# A nanobody against Noc_3000: mutations at the interface

A loop proline was the landmark of this site on UPF0235 protein Noc_3000 from Nitrosococcus oceani, with the starting nanobody's CDR2 and CDR3 loops gathered around it. All structures and binding outcomes here were computed, and none came from an assay.

Target sequence: MAVRWYCWQQEALIIQIRLQPRAKGDEVIGPHGDRLKIRITAPPVEGKANTHLLRFLAKTFQVSRNQVYLLSGATSRDKRVRIEKPTKLLPGITPPIRKTVR

Starting nanobody: QVQLVESGGGLVQPGGSLRLSCAASGFTFKDHYMNWVRQPPGKGLEWVSDISALWNVKTYADSVEGRFTIIRDNDKKMVYLQMTSLKTEDTAVYYCARGPYGPYVSIRDWYFDYEGQGTQVTVSS

Predicted complex (target, then binder):
């Protein structure tokens, strides 16, 4: 079984992230191995990168900030994040329940 | 008019291999998720695999992961399902199905649809 950069726990999305701070803009670069590469403008200082990342993810997945949690990697560029009940999905993410249309 | 034409099915022994093909036309193939779904005898449709439009991210049902590989060829507008280590439980009519347009898709708008006759795969001694 290949390790993926995301998985579902019921309606929550768990993402493994490689973060690049000090970028020119906020951008999802794409999956590389078992991590999703994300660039953000915030510097890697005193939790500013973490706060910025979580806000960026809330906007990206169209959820409230209180639905986005840093699970691990507070002092590392390699992070795990939980997003509860996302309403919009990044490219490459498949929902756990699919509907047929004919 | 969207058309999806499946081929490559047949009779194969357990442990065998088979490659299914799907020819697509009538839509912007490169911009859609593409899927394989199957209907085992006497059962409803079962999703098997999809591949994203952007980044070619491949996802599989637990029952086939490690044995099946989905492949897309945007130049030829083809989707393939390479099946190995086939089991009798894999017996089904297999359909190619078009998924959502995007790079980004609302989770509530997620879907797949299928148009073809499918291709029969029978795994039996």
């Amino acid at each position: 079984m290949a390790v993926r950069w995301y998985c579902w726990q019921q309606e929550a999305l768990i993402i493994q992230i490689r973060l690049q701070p000090r970028a020119k803009g906020d951008e999802v670069i794409g999956p590389h191995g078992d991590r999703l590469k994300i660039r953000i403008t915030a510097p890697p200082v005193e939790g500013k990168a973490n706060t910025h990342l979580l806000r960026f993810l809330a906007k990206t997945f169209q959820v409230s900030r209180n639905q986005v949690y840093l699970l691990s990697g507070a002092t590392s560029r390699d992070k795990r994040v939980r997003i509860e009940k996302p309403t919009k999905l990044l490219p490459g993410i498949t929902p756990p329940i699919r509907k047929t249309v004919r | 008019q969207v058309q999806l034409v499946e081929s490559g099915g047949g009779l194969v022994q357990p442990g065998g291999s088979l490659r299914l093909s799907c020819a697509a036309s009538g839509f912007t193939f490169k911009d859609h998720y593409m899927n394989w779904v199957r209907q085992p005898p006497g059962k409803g449709l079962e999703w098997v695999s999809d591949i994203s439009a952007l980044w070619n991210v491949k996802t599989y049902a637990d029952s086939v992961e490690g044995r099946f590989t989905i492949i897309r060829d945007n130049d030829k507008k083809m989707v393939y399902l390479q099946m190995t280590s086939l089991k009798t439980e894999d017996t089904a009519v297999y359909y190619c199905a078009r998924g959502p347009y995007g790079p980004y898709v609302s989770i509530r708008d997620w879907y797949f649809d299928y148009e073809g006759q499918g291709t029969q795969v029978t795994v039996s001694s």

Numbering runs sequentially along each chain and follows no antibody scheme. That proline, target Pro91, lay against binder Leu54, Trp55, Pro103 and Tyr104, while CDR3 followed the target from Thr87 to Val101.

## Design 1: V105Q

Binder Val105 made a backbone hydrogen bond with target Leu89. In the prediction, V105Q seemed to hurt binding badly. No reliable pose emerged. The β-branched valine may have held the backbone in the extended shape needed for pairing.

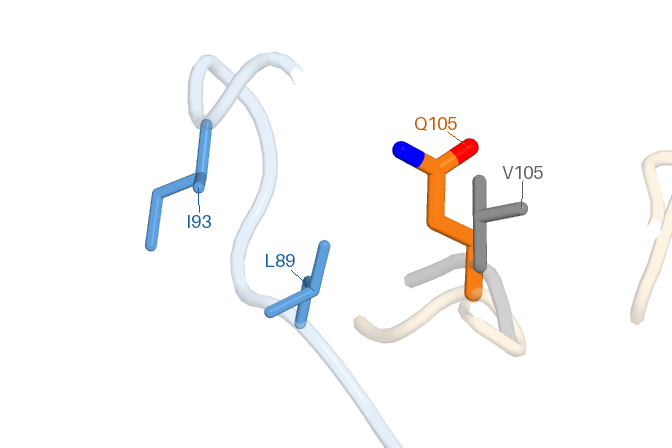
V105Q beside target Leu89 and Ile93, with the old side chain gray, the new one orange and target residues blue. The close-ups each come from a single predicted structure, whose polar contacts are dashed; the description keeps to bonds found in a majority of the models.

## Design 2: F112S

Binder Phe112 rested against target Arg98 and Thr100 and paired its backbone with Lys99 and Val101. The predicted interaction between the target and the F112S variant suffered slightly. Serine touched target Val101, and the backbone bonds shifted to Thr100 and Arg102, suggesting that a small polar residue anchored this stretch less well.

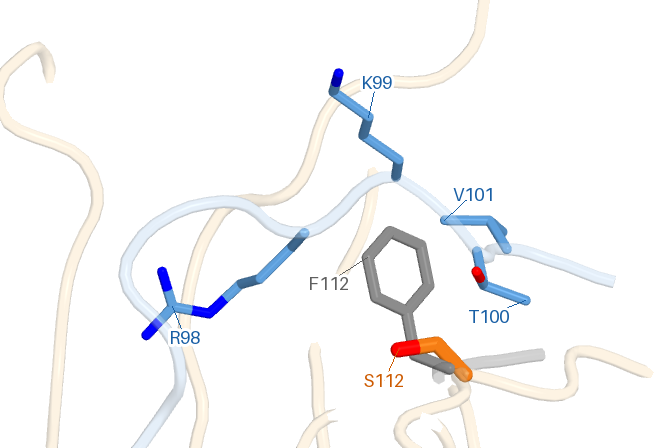
F112S with target Arg98, Lys99, Thr100 and Val101.

## Design 3: S106D

Binder Ser106 hydrogen-bonded to the backbone of target Thr87. Relative to the running best, S106D made the modelled interaction slightly stronger, and it was kept. Aspartate lost that bond and only grazed target Thr87 and Lys88, while binder Arg108 gained contact with Thr87. A negative charge near the lysine may have compensated.

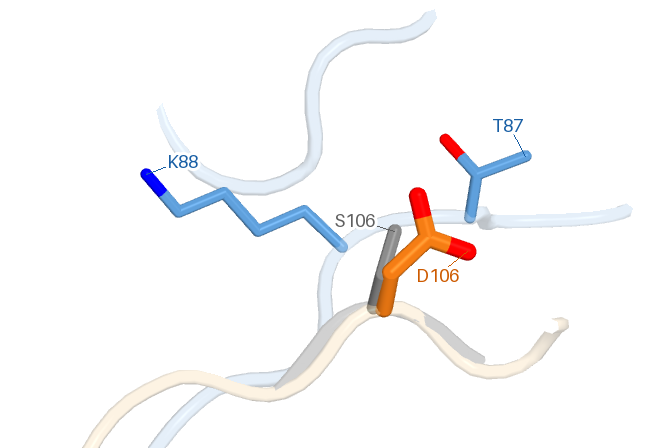
S106D with target Thr87 and Lys88.

## Design 4: W110Y

Binder Trp110 lay against target Thr94 and Pro95. In simulations, the W110Y variant was predicted to bind less favorably than the running best. Tyrosine touched target Pro95 and Arg98 but left Thr94, and the salt bridge from binder Asp50 to Arg98 disappeared. The smaller ring probably covered this surface less well, despite new contacts elsewhere.

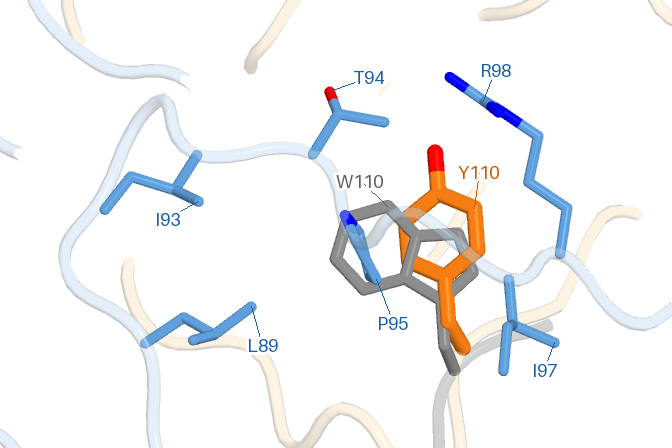
W110Y with target Thr94, Pro95 and Arg98.

## Design 5: R108N

Binder Arg108 leaned on target Thr87. R108N seemed binding-neutral in the model and was not kept. Asparagine hardly reached Thr87. Elsewhere, gains such as a salt bridge from binder Asp62 to target Lys99 may have balanced the lost packing.

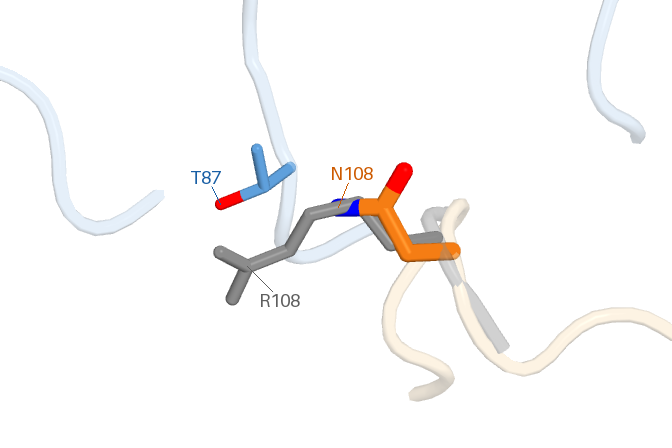
R108N with target Thr87.

## Design 6: P103L and F112V

Binder Pro103 touched target Pro91, while binder Phe112 touched target Lys99 and Thr100 and paired its backbone with Val101. With P103L and F112V together, the predicted interaction benefited, and both mutations were carried forward alongside S106D.

Leucine only brushed Pro91. Valine gave up the ring's packing but formed backbone bonds with both Lys99 and Val101, plausibly because it favors an extended strand. This design alone could not apportion the credit.

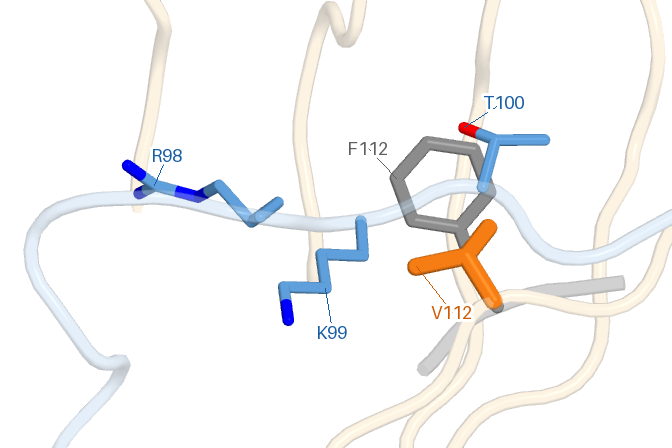
F112V with target Arg98, Lys99 and Thr100.

## Design 7: I107V

Binder Ile107 paired its backbone with target Thr87 and nestled against Thr87, Leu89 and Pro95. Relative to the running best, I107V made the computed interaction weaker. Valine kept the backbone bond and the other packing but no longer reached Pro95, so isoleucine's extra carbon probably filled useful hydrophobic space.

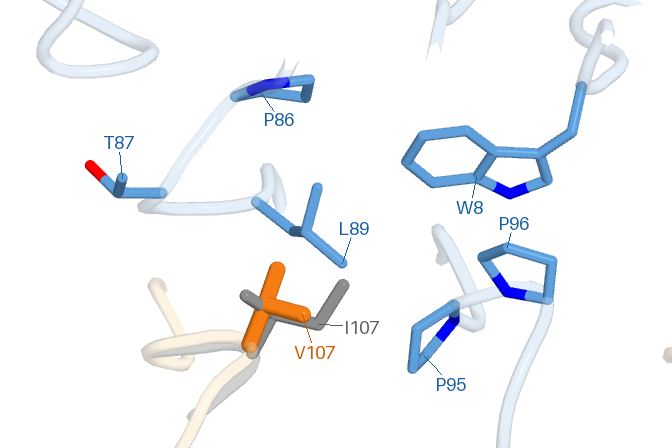
I107V with target Thr87, Leu89 and Pro95.

## Design 8: V112F

Binder Val112 shared backbone bonds with target Lys99 and Val101. In simulations, the V112F variant was predicted, with some doubt, to bind less favorably than the running best. The restored phenylalanine touched target Thr100 but lost the Lys99 bond. Because binder Leu103 stayed, this reversal tentatively credited valine with some of the earlier gain.

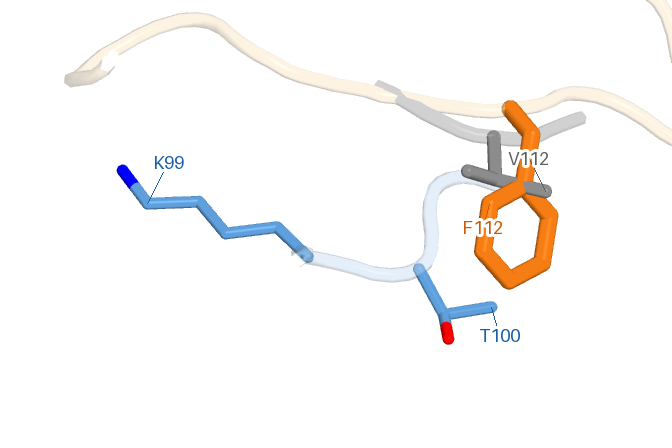
V112F with target Lys99 and Thr100.

## Design 9: I107Y

Binder Ile107 spanned target Thr87, Leu89 and Pro95. I107Y seemed to hurt predicted binding severely. Tyrosine contacted target Pro86, Leu89 and Pro95, but the backbone bond to Thr87 was gone. The bulky ring likely pushed the two backbones apart.

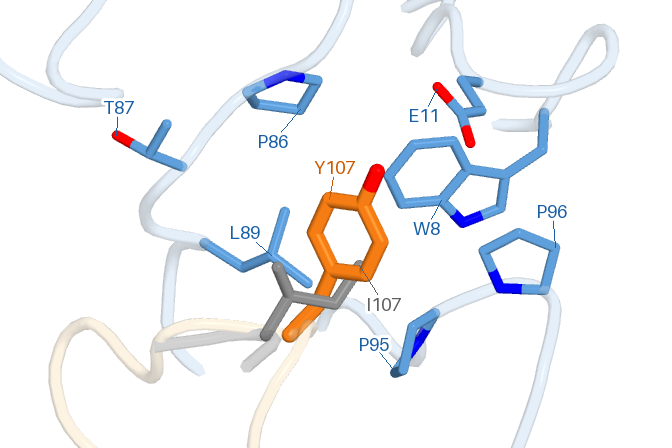
I107Y with target Pro86, Thr87, Leu89 and Pro95.

## Design 10: W110G

Binder Trp110 covered target Thr94 and Pro95. The modelled interaction between the target and the W110G variant suffered greatly. The binder could not be placed with confidence. Glycine removes the whole side chain and adds flexibility, either of which could have undone the fit.

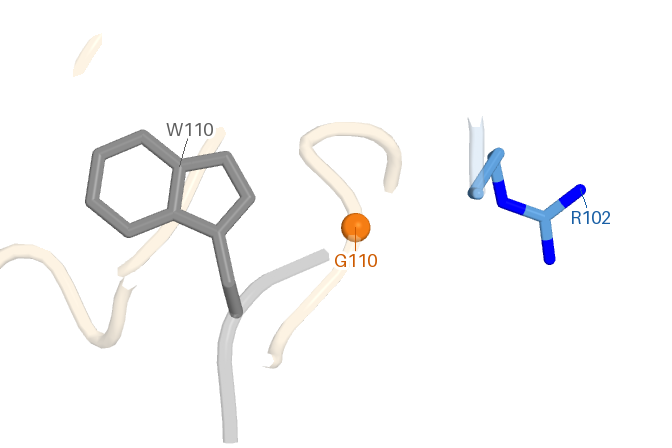
W110G with target Arg102, the old binder overlaid on the new pose.

## Design 11: R108S and W110G

Binder Arg108 touched target Thr87, and binder Trp110 met target Thr94 and Pro95. Relative to the running best, R108S with W110G made the predicted interaction far weaker. Again the pose was uncertain. W110G alone had done likewise, so serine offered no evident rescue, and its own effect remained unknown.

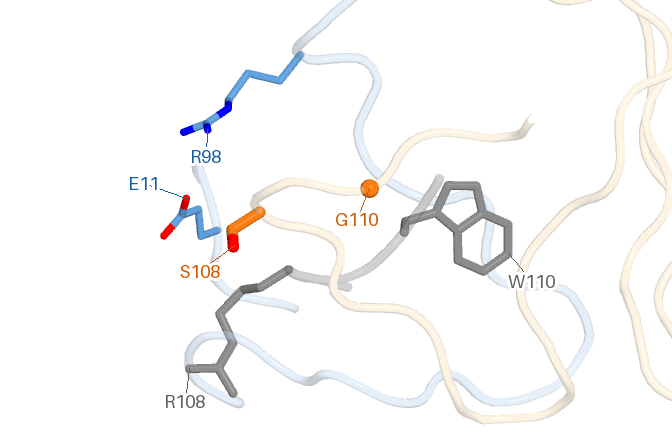
R108S and W110G with target Glu11 and Arg98, the old binder overlaid on the new pose.

## Design 12: Y33S

Binder Tyr33 hydrogen-bonded to the backbone of target Gly92 and Ile93. In simulations, the Y33S variant was predicted to bind about as favorably as the running best, which stayed unchanged. Serine made no lasting contact. New hydrogen bonds, from binder Trp55 to the target Ile29 backbone and from binder Thr59 to target Arg4, may have offset the loss.

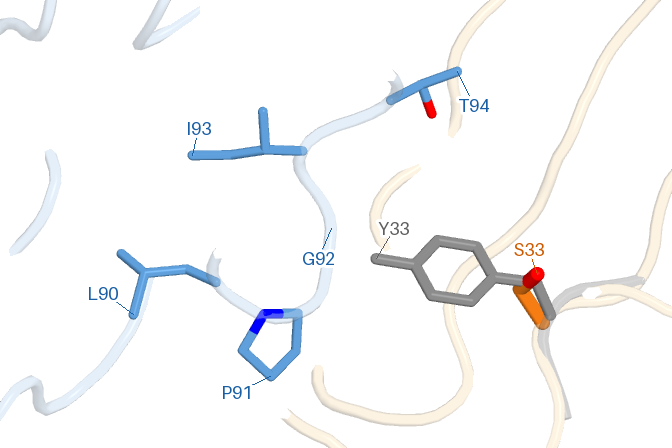
Y33S with target Pro91, Gly92 and Ile93.

## Design 13: R108N and V112F

Binder Arg108 touched target Thr87, and binder Val112 paired with target Lys99 and Val101. Together, R108N and V112F seemed to hurt computed binding. Asparagine's backbone bonded to Lys99, while phenylalanine lay against Lys99 and Thr100 but kept only the Val101 bond. The earlier single mutations pointed to phenylalanine as the likelier cause.

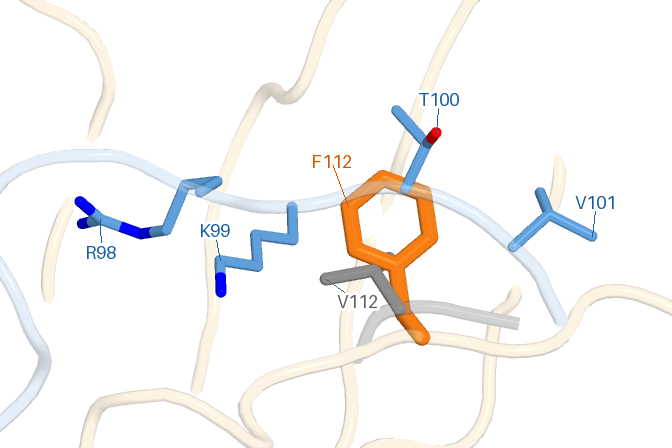
V112F with target Arg98, Lys99, Thr100 and Val101.

## Design 14: V112K

Binder Val112 held target Lys99 and Val101 through its backbone. The predicted interaction of the V112K variant with the target suffered heavily. No dependable pose was found. Repulsion was a plausible cause, since target Arg98, Lys99 and Arg102 make this stretch positively charged.

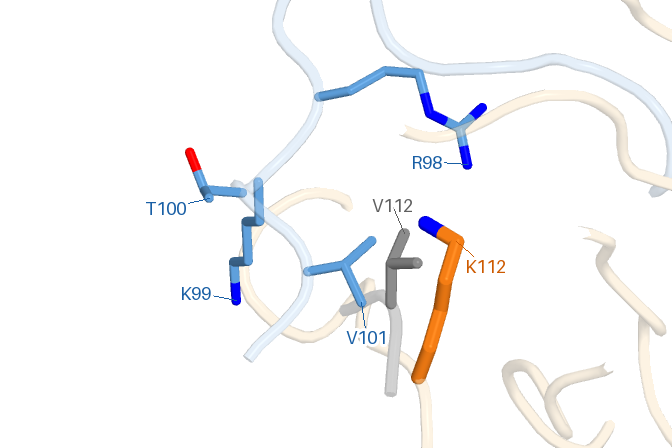
V112K with target Arg98, Lys99, Thr100 and Val101.

## Design 15: Y33V

Binder Tyr33 still bonded to the target backbone at Gly92 and Ile93. Relative to the running best, Y33V made the modelled interaction neither stronger nor weaker, and tyrosine stayed. Valine found no consistent partner, while binder Val37, Leu45 and Trp47 gained contact with target Val101. As with serine, the tyrosine's bonds appeared dispensable.

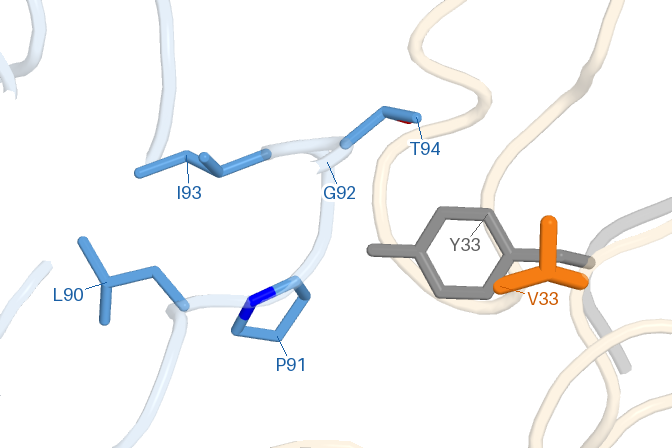
Y33V with target Pro91, Gly92 and Ile93.

## Design 16: Y101K

Binder Tyr101 had no persistent contact with the target. In simulations, the Y101K variant was predicted to bind more favorably than the running best, and it was kept.

Lysine had no persistent contact either, so local contacts did not explain the gain. Binder Tyr104 newly reached target Thr60, and binder Trp110 added packing with target Leu89 and a backbone bond to Lys99, although binder Arg108 left target Thr87. The mutation may have acted indirectly by reshaping CDR3.

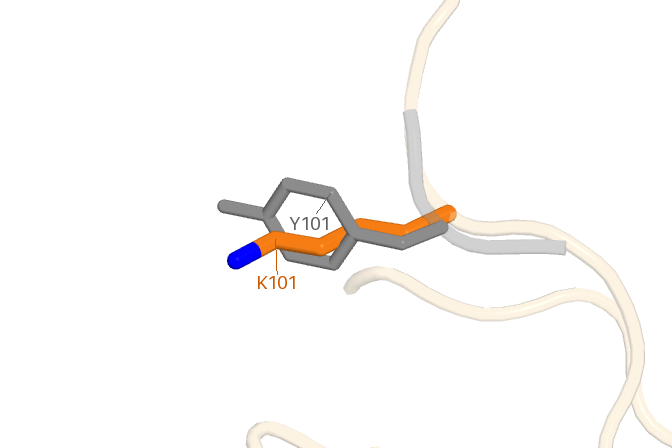
Y101K, with no target residue near enough to be drawn.

## The combination of Y101K, P103L, S106D and F112V

The best design carried these four mutations. It had a confidently modelled interface and was predicted to bind far better than the starting nanobody.

Final sequence: QVQLVESGGGLVQPGGSLRLSCAASGFTFKDHYMNWVRQPPGKGLEWVSDISALWNVKTYADSVEGRFTIIRDNDKKMVYLQMTSLKTEDTAVYYCARGPKGLYVDIRDWYVDYEGQGTQVTVSS

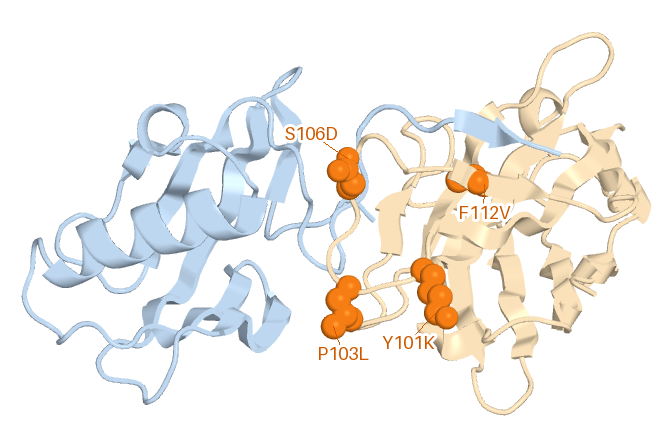
The whole final complex, with the target pale blue, the binder pale orange and the mutated side chains as orange spheres.

## What this target wants from a binder

The predictions favored a CDR3 that paired backbone to backbone with the target: binder Val105 with target Leu89, binder Ile107 with target Thr87, and binder Val112 with target Lys99 and Val101. Among the residues tried, hydrophobic β-branched side chains did best at all three positions, though valine's edge over phenylalanine at 112 was only probable. Glutamine at 105 and lysine at 112 were strongly disfavored. At 107, valine appeared too short and tyrosine too bulky.

At binder position 110, the predictions favored tryptophan's broad ring over target Thr94 and Pro95. Tyrosine fell short, and glycine far more so. Binder Leu54, Trp55 and Tyr104 enclosed target Pro91 but were never varied, and the separate value of Leu103 remained unresolved.

Elsewhere the predictions allowed more freedom. Binder position 33 tolerated serine or valine, and 108 tolerated asparagine. Charge was best judged by location: aspartate at 106, near target Lys88, was slightly favored, while lysine was favored at 101, away from direct contact, and best avoided at 112, beside the target's basic tail.